Reshaping a nanobody against a DUF1127 protein

The starting design is a 116-residue nanobody that lies against a mostly helical surface of a DUF1127 domain-containing protein from an unclassified Cognatishimia. All structures and outcomes here come from computation, and none has been measured.

Target sequence: MAYAAHYSANTAATAPRAASMLTKLIEKFGQYRLYKQTVAELSMLSNRDLADLGISRSGIKGLALETVYGK

Starting nanobody: EVQLVESGGGLVQAGGSLRLSCAASGSISGSPVMGWYRQAPGKQRVVVASILLAGLLLYSNSVKGRFTISRDNAKNTVYLQMNSLKPEDTAVYYCWLARSPTVEYWGQGTQVTVSS

Predicted structure:
Amino acid sequence: MAYAAHYSANTAATAPRAASMLTKLIEKFGQYRLYKQTVAELSMLSNRDLADLGISRSGIKGLALETVYGK
Amino acid sequence: EVQLVESGGGLVQAGGSLRLSCAASGSISGSPVMGWYRQAPGKQRVVVASILLAGLLLYSNSVKGRFTISRDNAKNTVYLQMNSLKPEDTAVYYCWLARSPTVEYWGQGTQVTVSS
């Protein structure tokens, strides 16, 4: 659902034109950083903990990708 | 240092519900991994649920669909809503917080007893 198609009224936020491309770059960097942090967090769990949670250690990156980027 | 205080345990009939709380105090910086473990009599302590920075919620198969972990960052508190409790859920429940692979903290534990 694309609610971002607002007309540019004074009461609506006016998105800077160059800032929209910068915002996309910031979002991609933020997603990558969150992905790396998710991998690190899952890696702190023991092999037993991961198994009890239904996760293999080899599946950590895949799970982190799905969580952050949504598959 | 971080201190973890659990509350909300008790005796409940099978099919009932309990809500555990774990208040974290001290210097909590960043976004630590938090979770709940439990230890039944004569058994080793095992993970029940965990909540990660990205909002990823992880549950053991034995509690999926019955327990819900949540977090209130403003209060530095993690919760475990336990529904449809079974006698098999009887255990001491421990709050856990990890800031790195070598820095982790445990609460004192709270007893949950589910009678049939």

Numbering runs sequentially along each chain, with no antibody scheme. The nanobody's CDR2 loop rests Leu52, Leu53, Ala54, Leu56 and Leu58 on a largely hydrophobic stretch of the target. Val33 in CDR1 meets target Glu41 and Met44, while Trp96 and Pro101 in CDR3 touch target Leu45 and Met44, respectively. From the framework, Tyr37 and Gln44 hydrogen-bond to target Asp49 and Arg48. All mutations are in the nanobody, and each variant is compared with the baseline, the best design so far.

The variant p.Gly30Ser + p.Ser50Thr is predicted to strengthen binding and becomes the baseline. Position 30 in CDR1 has no lasting target contact either way. In CDR2, threonine's extra methyl group grazes target Leu45 and Leu53, where serine made no steady contact, and nanobody Pro32 now meets target Glu41. A snugger fit may help, though the mutations cannot be credited separately.

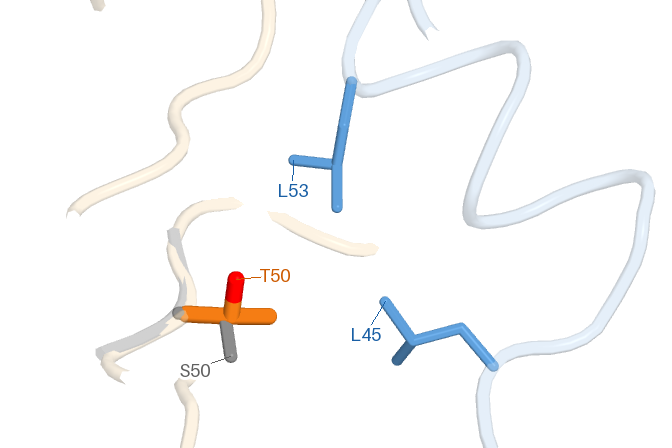
Close-up of p.Ser50Thr with target Leu45 and Leu53, showing the old side chain in gray, the new one in orange and target residues in blue. Each close-up shows one of several predicted models, with close polar atoms joined by dashes; the text counts only contacts that most of the models share.

With p.Leu52Arg + p.Pro101Leu, predicted affinity decreases. Arg52 keeps leucine's contacts with target Glu41 and Leu42 and adds a salt bridge to Glu41, while position 101 stays on target Met44. However, nanobody Leu53 loses its backbone hydrogen bond to Glu41, and Trp96 leaves target Leu45. The salt bridge apparently cannot offset the disturbance.

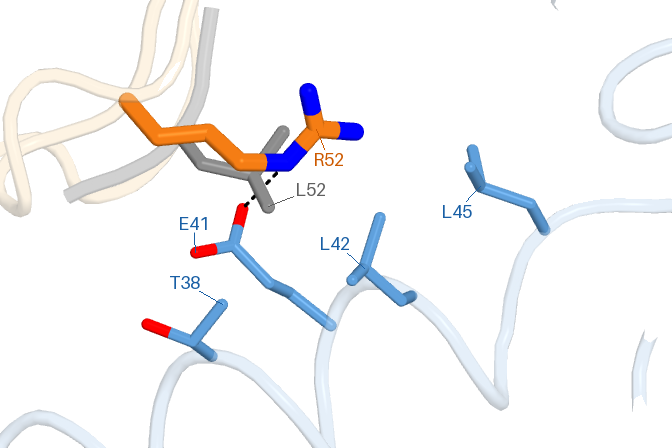
The p.Leu52Arg mutation with target Thr38, Glu41, Leu42 and Leu45.

For p.Ser29Ala + p.Ala54Ser, predicted affinity is about unchanged, so the baseline stays. Position 29 remains off the interface. Ser54 trades alanine's contact with target Leu34 for Thr38 and hydrogen-bonds to target Glu41, perhaps only replacing bonds those polar groups would make with water.

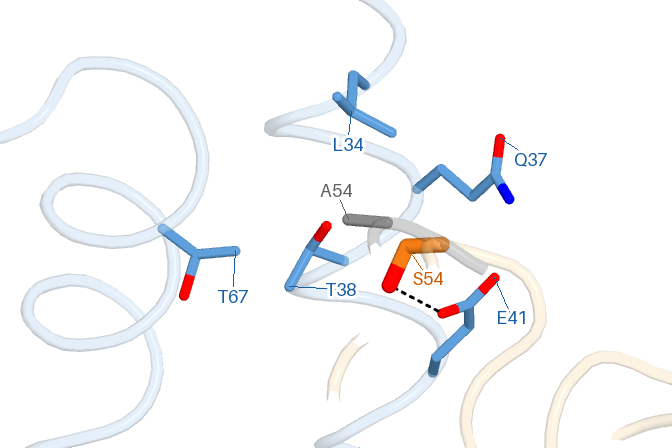
The p.Ala54Ser mutation with target Leu34, Gln37, Thr38, Glu41 and Thr67.

The pair p.Leu56Ser + p.Ser100Tyr is computed to be unfavorable. Leu56 spanned target Leu42, Leu63 and Thr67, but serine reaches only Thr67, with a hydrogen bond. Position 100 in CDR3 shifts from brushing target Met44 to brushing Glu41, and nanobody Leu53 loses its backbone bond to Glu41. Uncovering the target's leucines is a plausible cost.

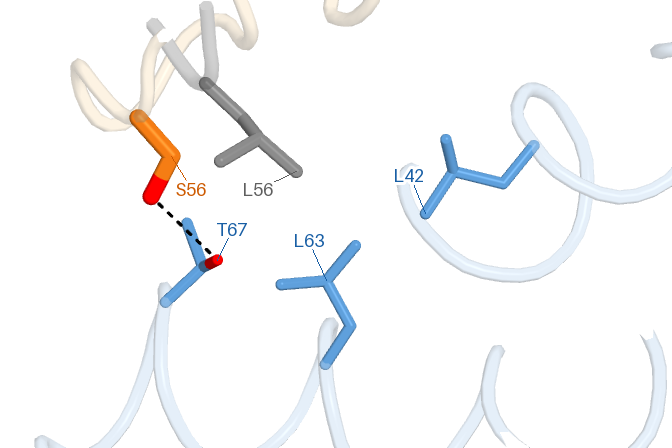
The p.Leu56Ser mutation with target Leu42, Leu63 and Thr67.

Combining p.Leu53Ile + p.Leu58His is predicted to weaken binding greatly, and the complex cannot be modelled reliably. In the baseline, nanobody Leu53 touches target Gln37 and bonds to Glu41 through its backbone, while Leu58 lies against target Leu53 and Ile55. Polar histidine may suit that greasy patch poorly, or isoleucine's branching may strain the loop.

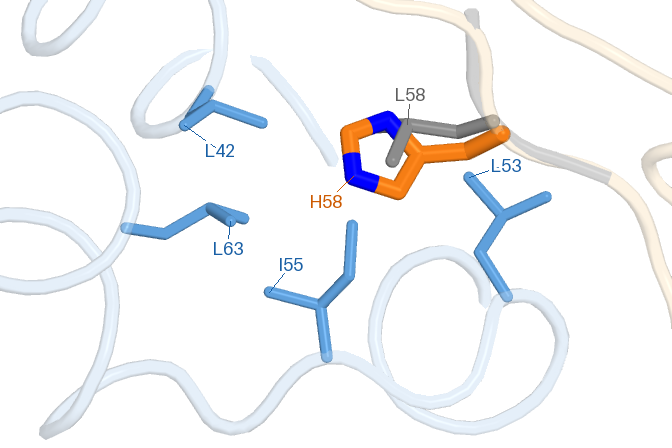
The p.Leu58His mutation with target Leu42, Leu53, Ile55 and Leu63.

Under p.Val33Arg + p.Tyr59Trp, predicted affinity falls sharply, with no trustworthy binding position. Val33 sat against target Glu41, and Tyr59 in CDR2 skimmed target Asp52 and Leu53. Both replacements are larger, so crowding is possible, but there are no dependable new contacts to check.

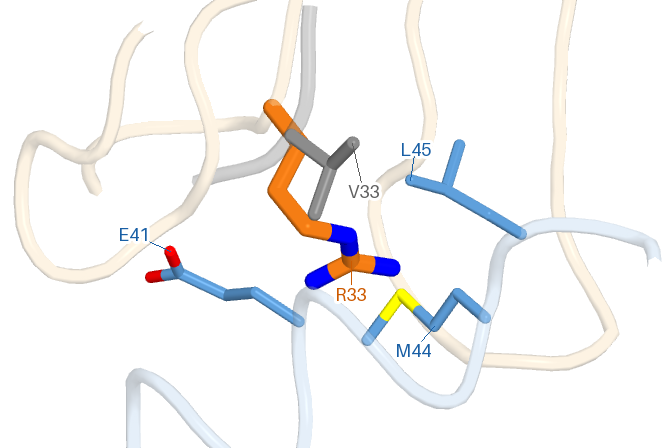
The p.Val33Arg mutation, laid onto the earlier design's pose, with target Glu41, Met44 and Leu45.

The variant p.Pro32Asn + p.Ala54Ser is computed to be roughly neutral and is set aside. Asn32 touches target Glu41 more lightly than proline did. Ser54 this time stays on target Leu34, like alanine, so its earlier hydrogen bonds do not seem a dependable feature.

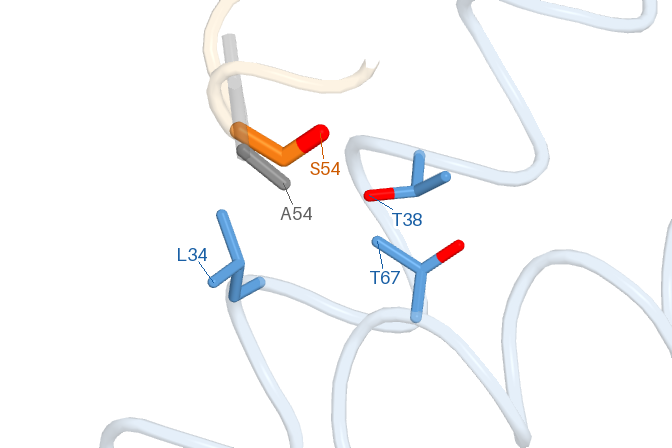
The p.Ala54Ser mutation with target Leu34, Thr38 and Thr67.

With p.Pro32Lys + p.Arg99Val, predicted affinity hardly moves, and the baseline holds. Pro32's contact with target Glu41 and the faint one between CDR3's Arg99 and target Met44 both disappear, and neither new residue engages steadily. Those contacts may matter little, or the mutations may offset each other.

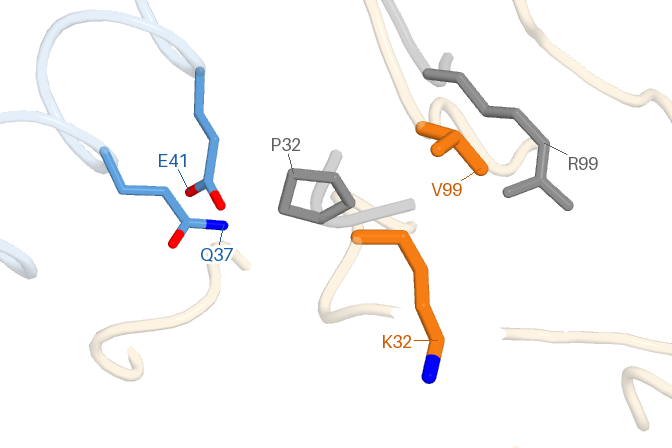
The p.Pro32Lys + p.Arg99Val mutations with target Gln37 and Glu41.

The pair p.Leu52Lys + p.Ala54Leu is computed to be strongly unfavorable, leaving the nanobody's placement uncertain. Leu52 lay against target Glu41 and Leu42, and Ala54 against target Leu34. As with arginine, a positive charge at 52 may sit badly beside Leu42 despite the nearby glutamate, although leucine could also be too large for position 54.

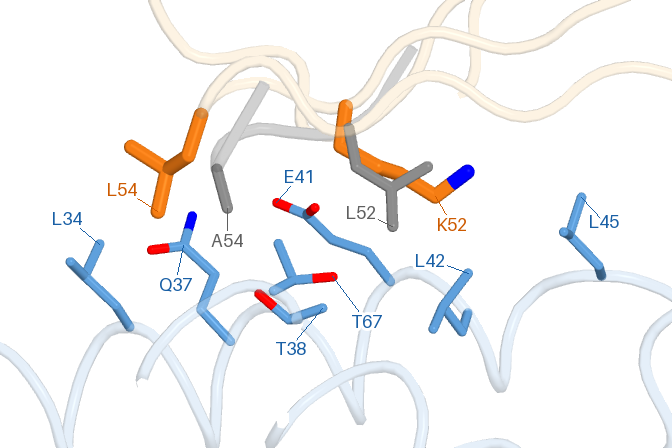
The p.Leu52Lys + p.Ala54Leu mutations with target Leu34, Gln37, Thr38, Glu41, Leu42, Leu45 and Thr67.

Introducing p.Leu56Tyr + p.Tyr59Phe is predicted to weaken binding. Tyr56 retains target Leu63 and Thr67 but misses Leu42, while Phe59 skims target Asp52 and Leu53 just as tyrosine did. A flat ring may fit this site less well than leucine's branched tip.

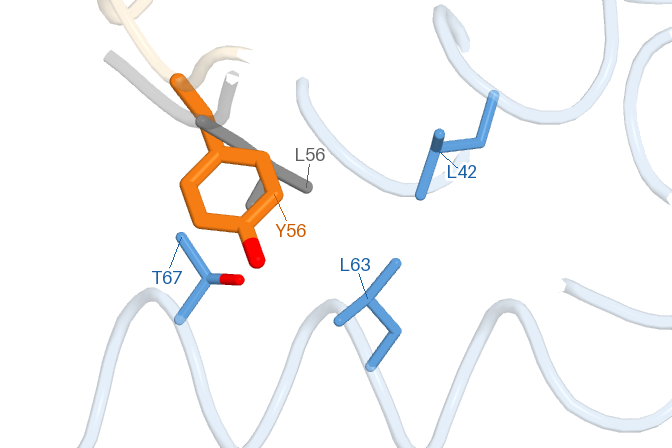
The p.Leu56Tyr mutation with target Leu42, Leu63 and Thr67.

With p.Pro32Lys alone, predicted affinity increases, giving a new baseline. Lysine keeps proline's contact with target Glu41 and extends to Met44. Nanobody Ala54 moves from target Leu34 to Gln37 and Thr38, gaining a backbone hydrogen bond to Glu41. No salt bridge appears, so reach and loop seating may explain the gain, which p.Arg99Val seems to have masked earlier.

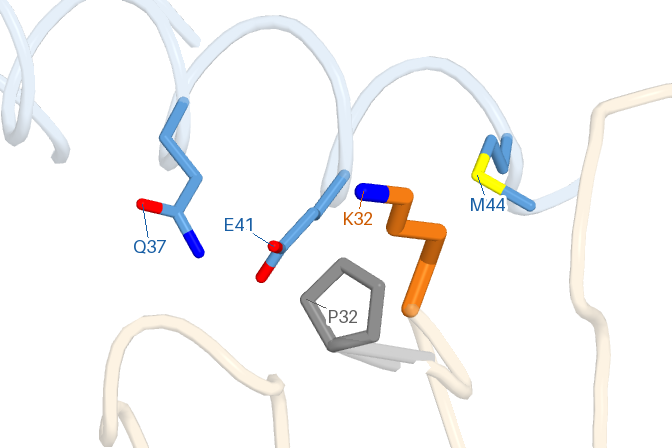
The p.Pro32Lys mutation with target Gln37, Glu41 and Met44.

The variant p.Leu56Phe + p.Tyr59His is computed to be unfavorable. Phe56 keeps target Leu63 and picks up Thr67 but gives up Leu42, and His59 brushes target Leu53 without reaching Asp52. Nanobody Ala54 also loses its new contacts. Serine, tyrosine and phenylalanine at 56 all forfeit Leu42, suggesting that this contact matters, though each came with another mutation.

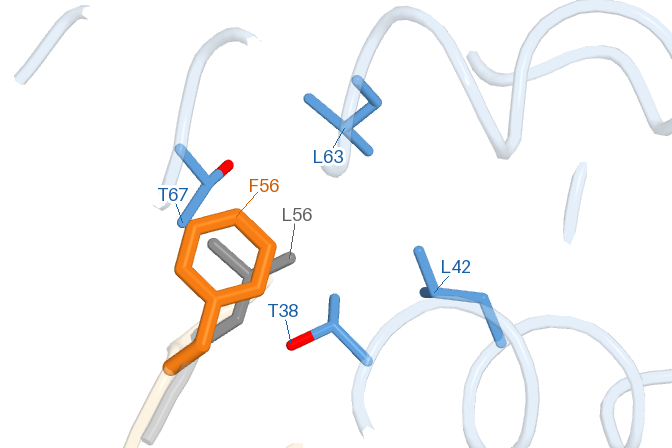
The p.Leu56Phe mutation with target Thr38, Leu42, Leu63 and Thr67.

Together, p.Leu53Asp + p.Ala98Leu are predicted to strengthen binding, and both enter the baseline. Asp53 preserves the backbone bond to target Glu41 and adds a hydrogen bond to target Gln37, despite sitting close to Glu41's like charge. In CDR3, Leu98 settles against target Met44, which alanine only grazed, and nanobody Leu56 regains target Thr67. The polar bond, the added hydrophobic contact or both could be responsible.

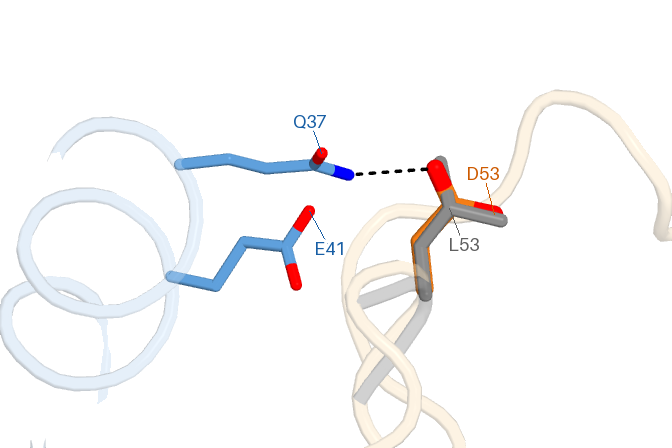
The p.Leu53Asp mutation with target Gln37 and Glu41.

The single mutation p.Met34Ala leaves predicted affinity about the same and is not kept. Neither side chain at this CDR1 position makes steady target contact, which fits the lack of effect.

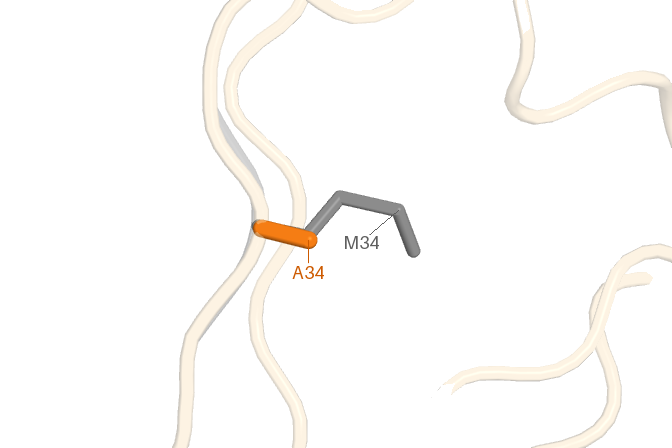
The p.Met34Ala mutation, with no target residue close enough to draw.

For p.Lys32Thr + p.Tyr59Phe, predicted affinity decreases. The shorter Thr32 loses lysine's contact with target Met44, and Phe59 only skims target Asp52 and Leu53, where tyrosine brushed Leu53. Nanobody Ser31 gains a hydrogen bond to target Gln37, apparently too little to compensate. The result fits a preference for lysine at 32, though Phe59 may contribute.

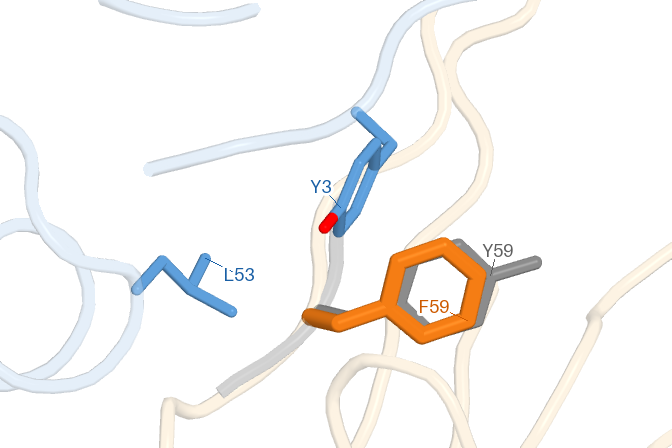
The p.Tyr59Phe mutation with target Tyr3 and Leu53.

The pair p.Asp53Lys + p.Leu98Trp is predicted to weaken binding substantially. Lys53 keeps the hydrogen bonds to target Gln37 and Glu41, removes the like-charge pairing and reaches target Leu34, while Trp98 covers target Glu41 as well as Met44. Yet nanobody Lys32 loses Met44, and Ala54 slips from target Gln37 and Thr38 to Leu34. The larger residues may displace their neighbors, but the contacts do not fully explain so large a drop.

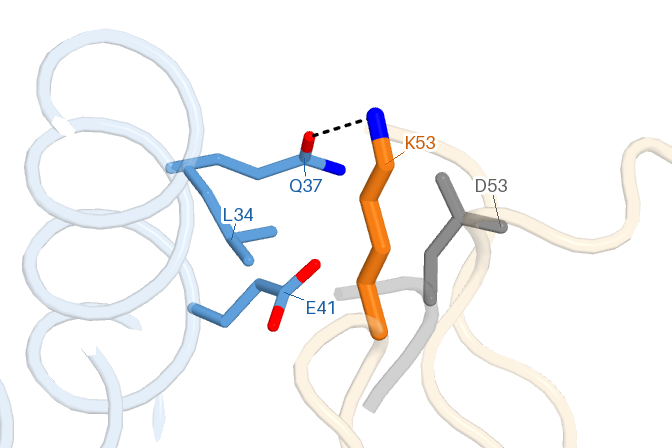
The p.Asp53Lys mutation with target Leu34, Gln37 and Glu41.

The best design overall carries p.Gly30Ser + p.Pro32Lys + p.Ser50Thr + p.Leu53Asp + p.Ala98Leu. Its predicted affinity is far higher than the starting design's, and its interface is modelled with confidence.

Final nanobody: EVQLVESGGGLVQAGGSLRLSCAASGSISSSKVMGWYRQAPGKQRVVVATILDAGLLLYSNSVKGRFTISRDNAKNTVYLQMNSLKPEDTAVYYCWLLRSPTVEYWGQGTQVTVSS

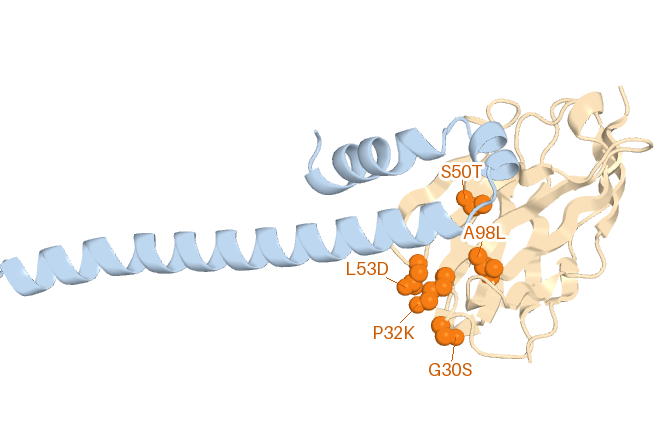
The whole final complex, with the target in pale blue, the nanobody in pale orange and side chains that differ from the start as orange spheres.

Against this target, the predictions favor a leucine-rich CDR2 core: Leu52 on target Glu41 and Leu42, Leu56 across target Leu42, Leu63 and Thr67, and Leu58 on target Leu53 and Ile55. Around target Met44, they favor a long lysine at 32 and a medium-sized hydrophobe such as leucine at 98. Near target Gln37 and Glu41, aspartate at 53 and a small residue at 54 fit well, both offering backbone hydrogen bonds to Glu41. Nanobody Tyr37, Gln44, Val47 and Trp96 supply the contacts with target Leu45, Arg48, Asp49 and Leu53, though none was varied.

The predictions discourage placing positive charge at 33, 52 or 53 simply because target Glu41 is near, replacing the leucines at 56 or 58 with polar or aromatic residues, and adding much bulk at 54 or 98. These cautions all come from paired mutations, so they are firmer for the combinations than for any single residue.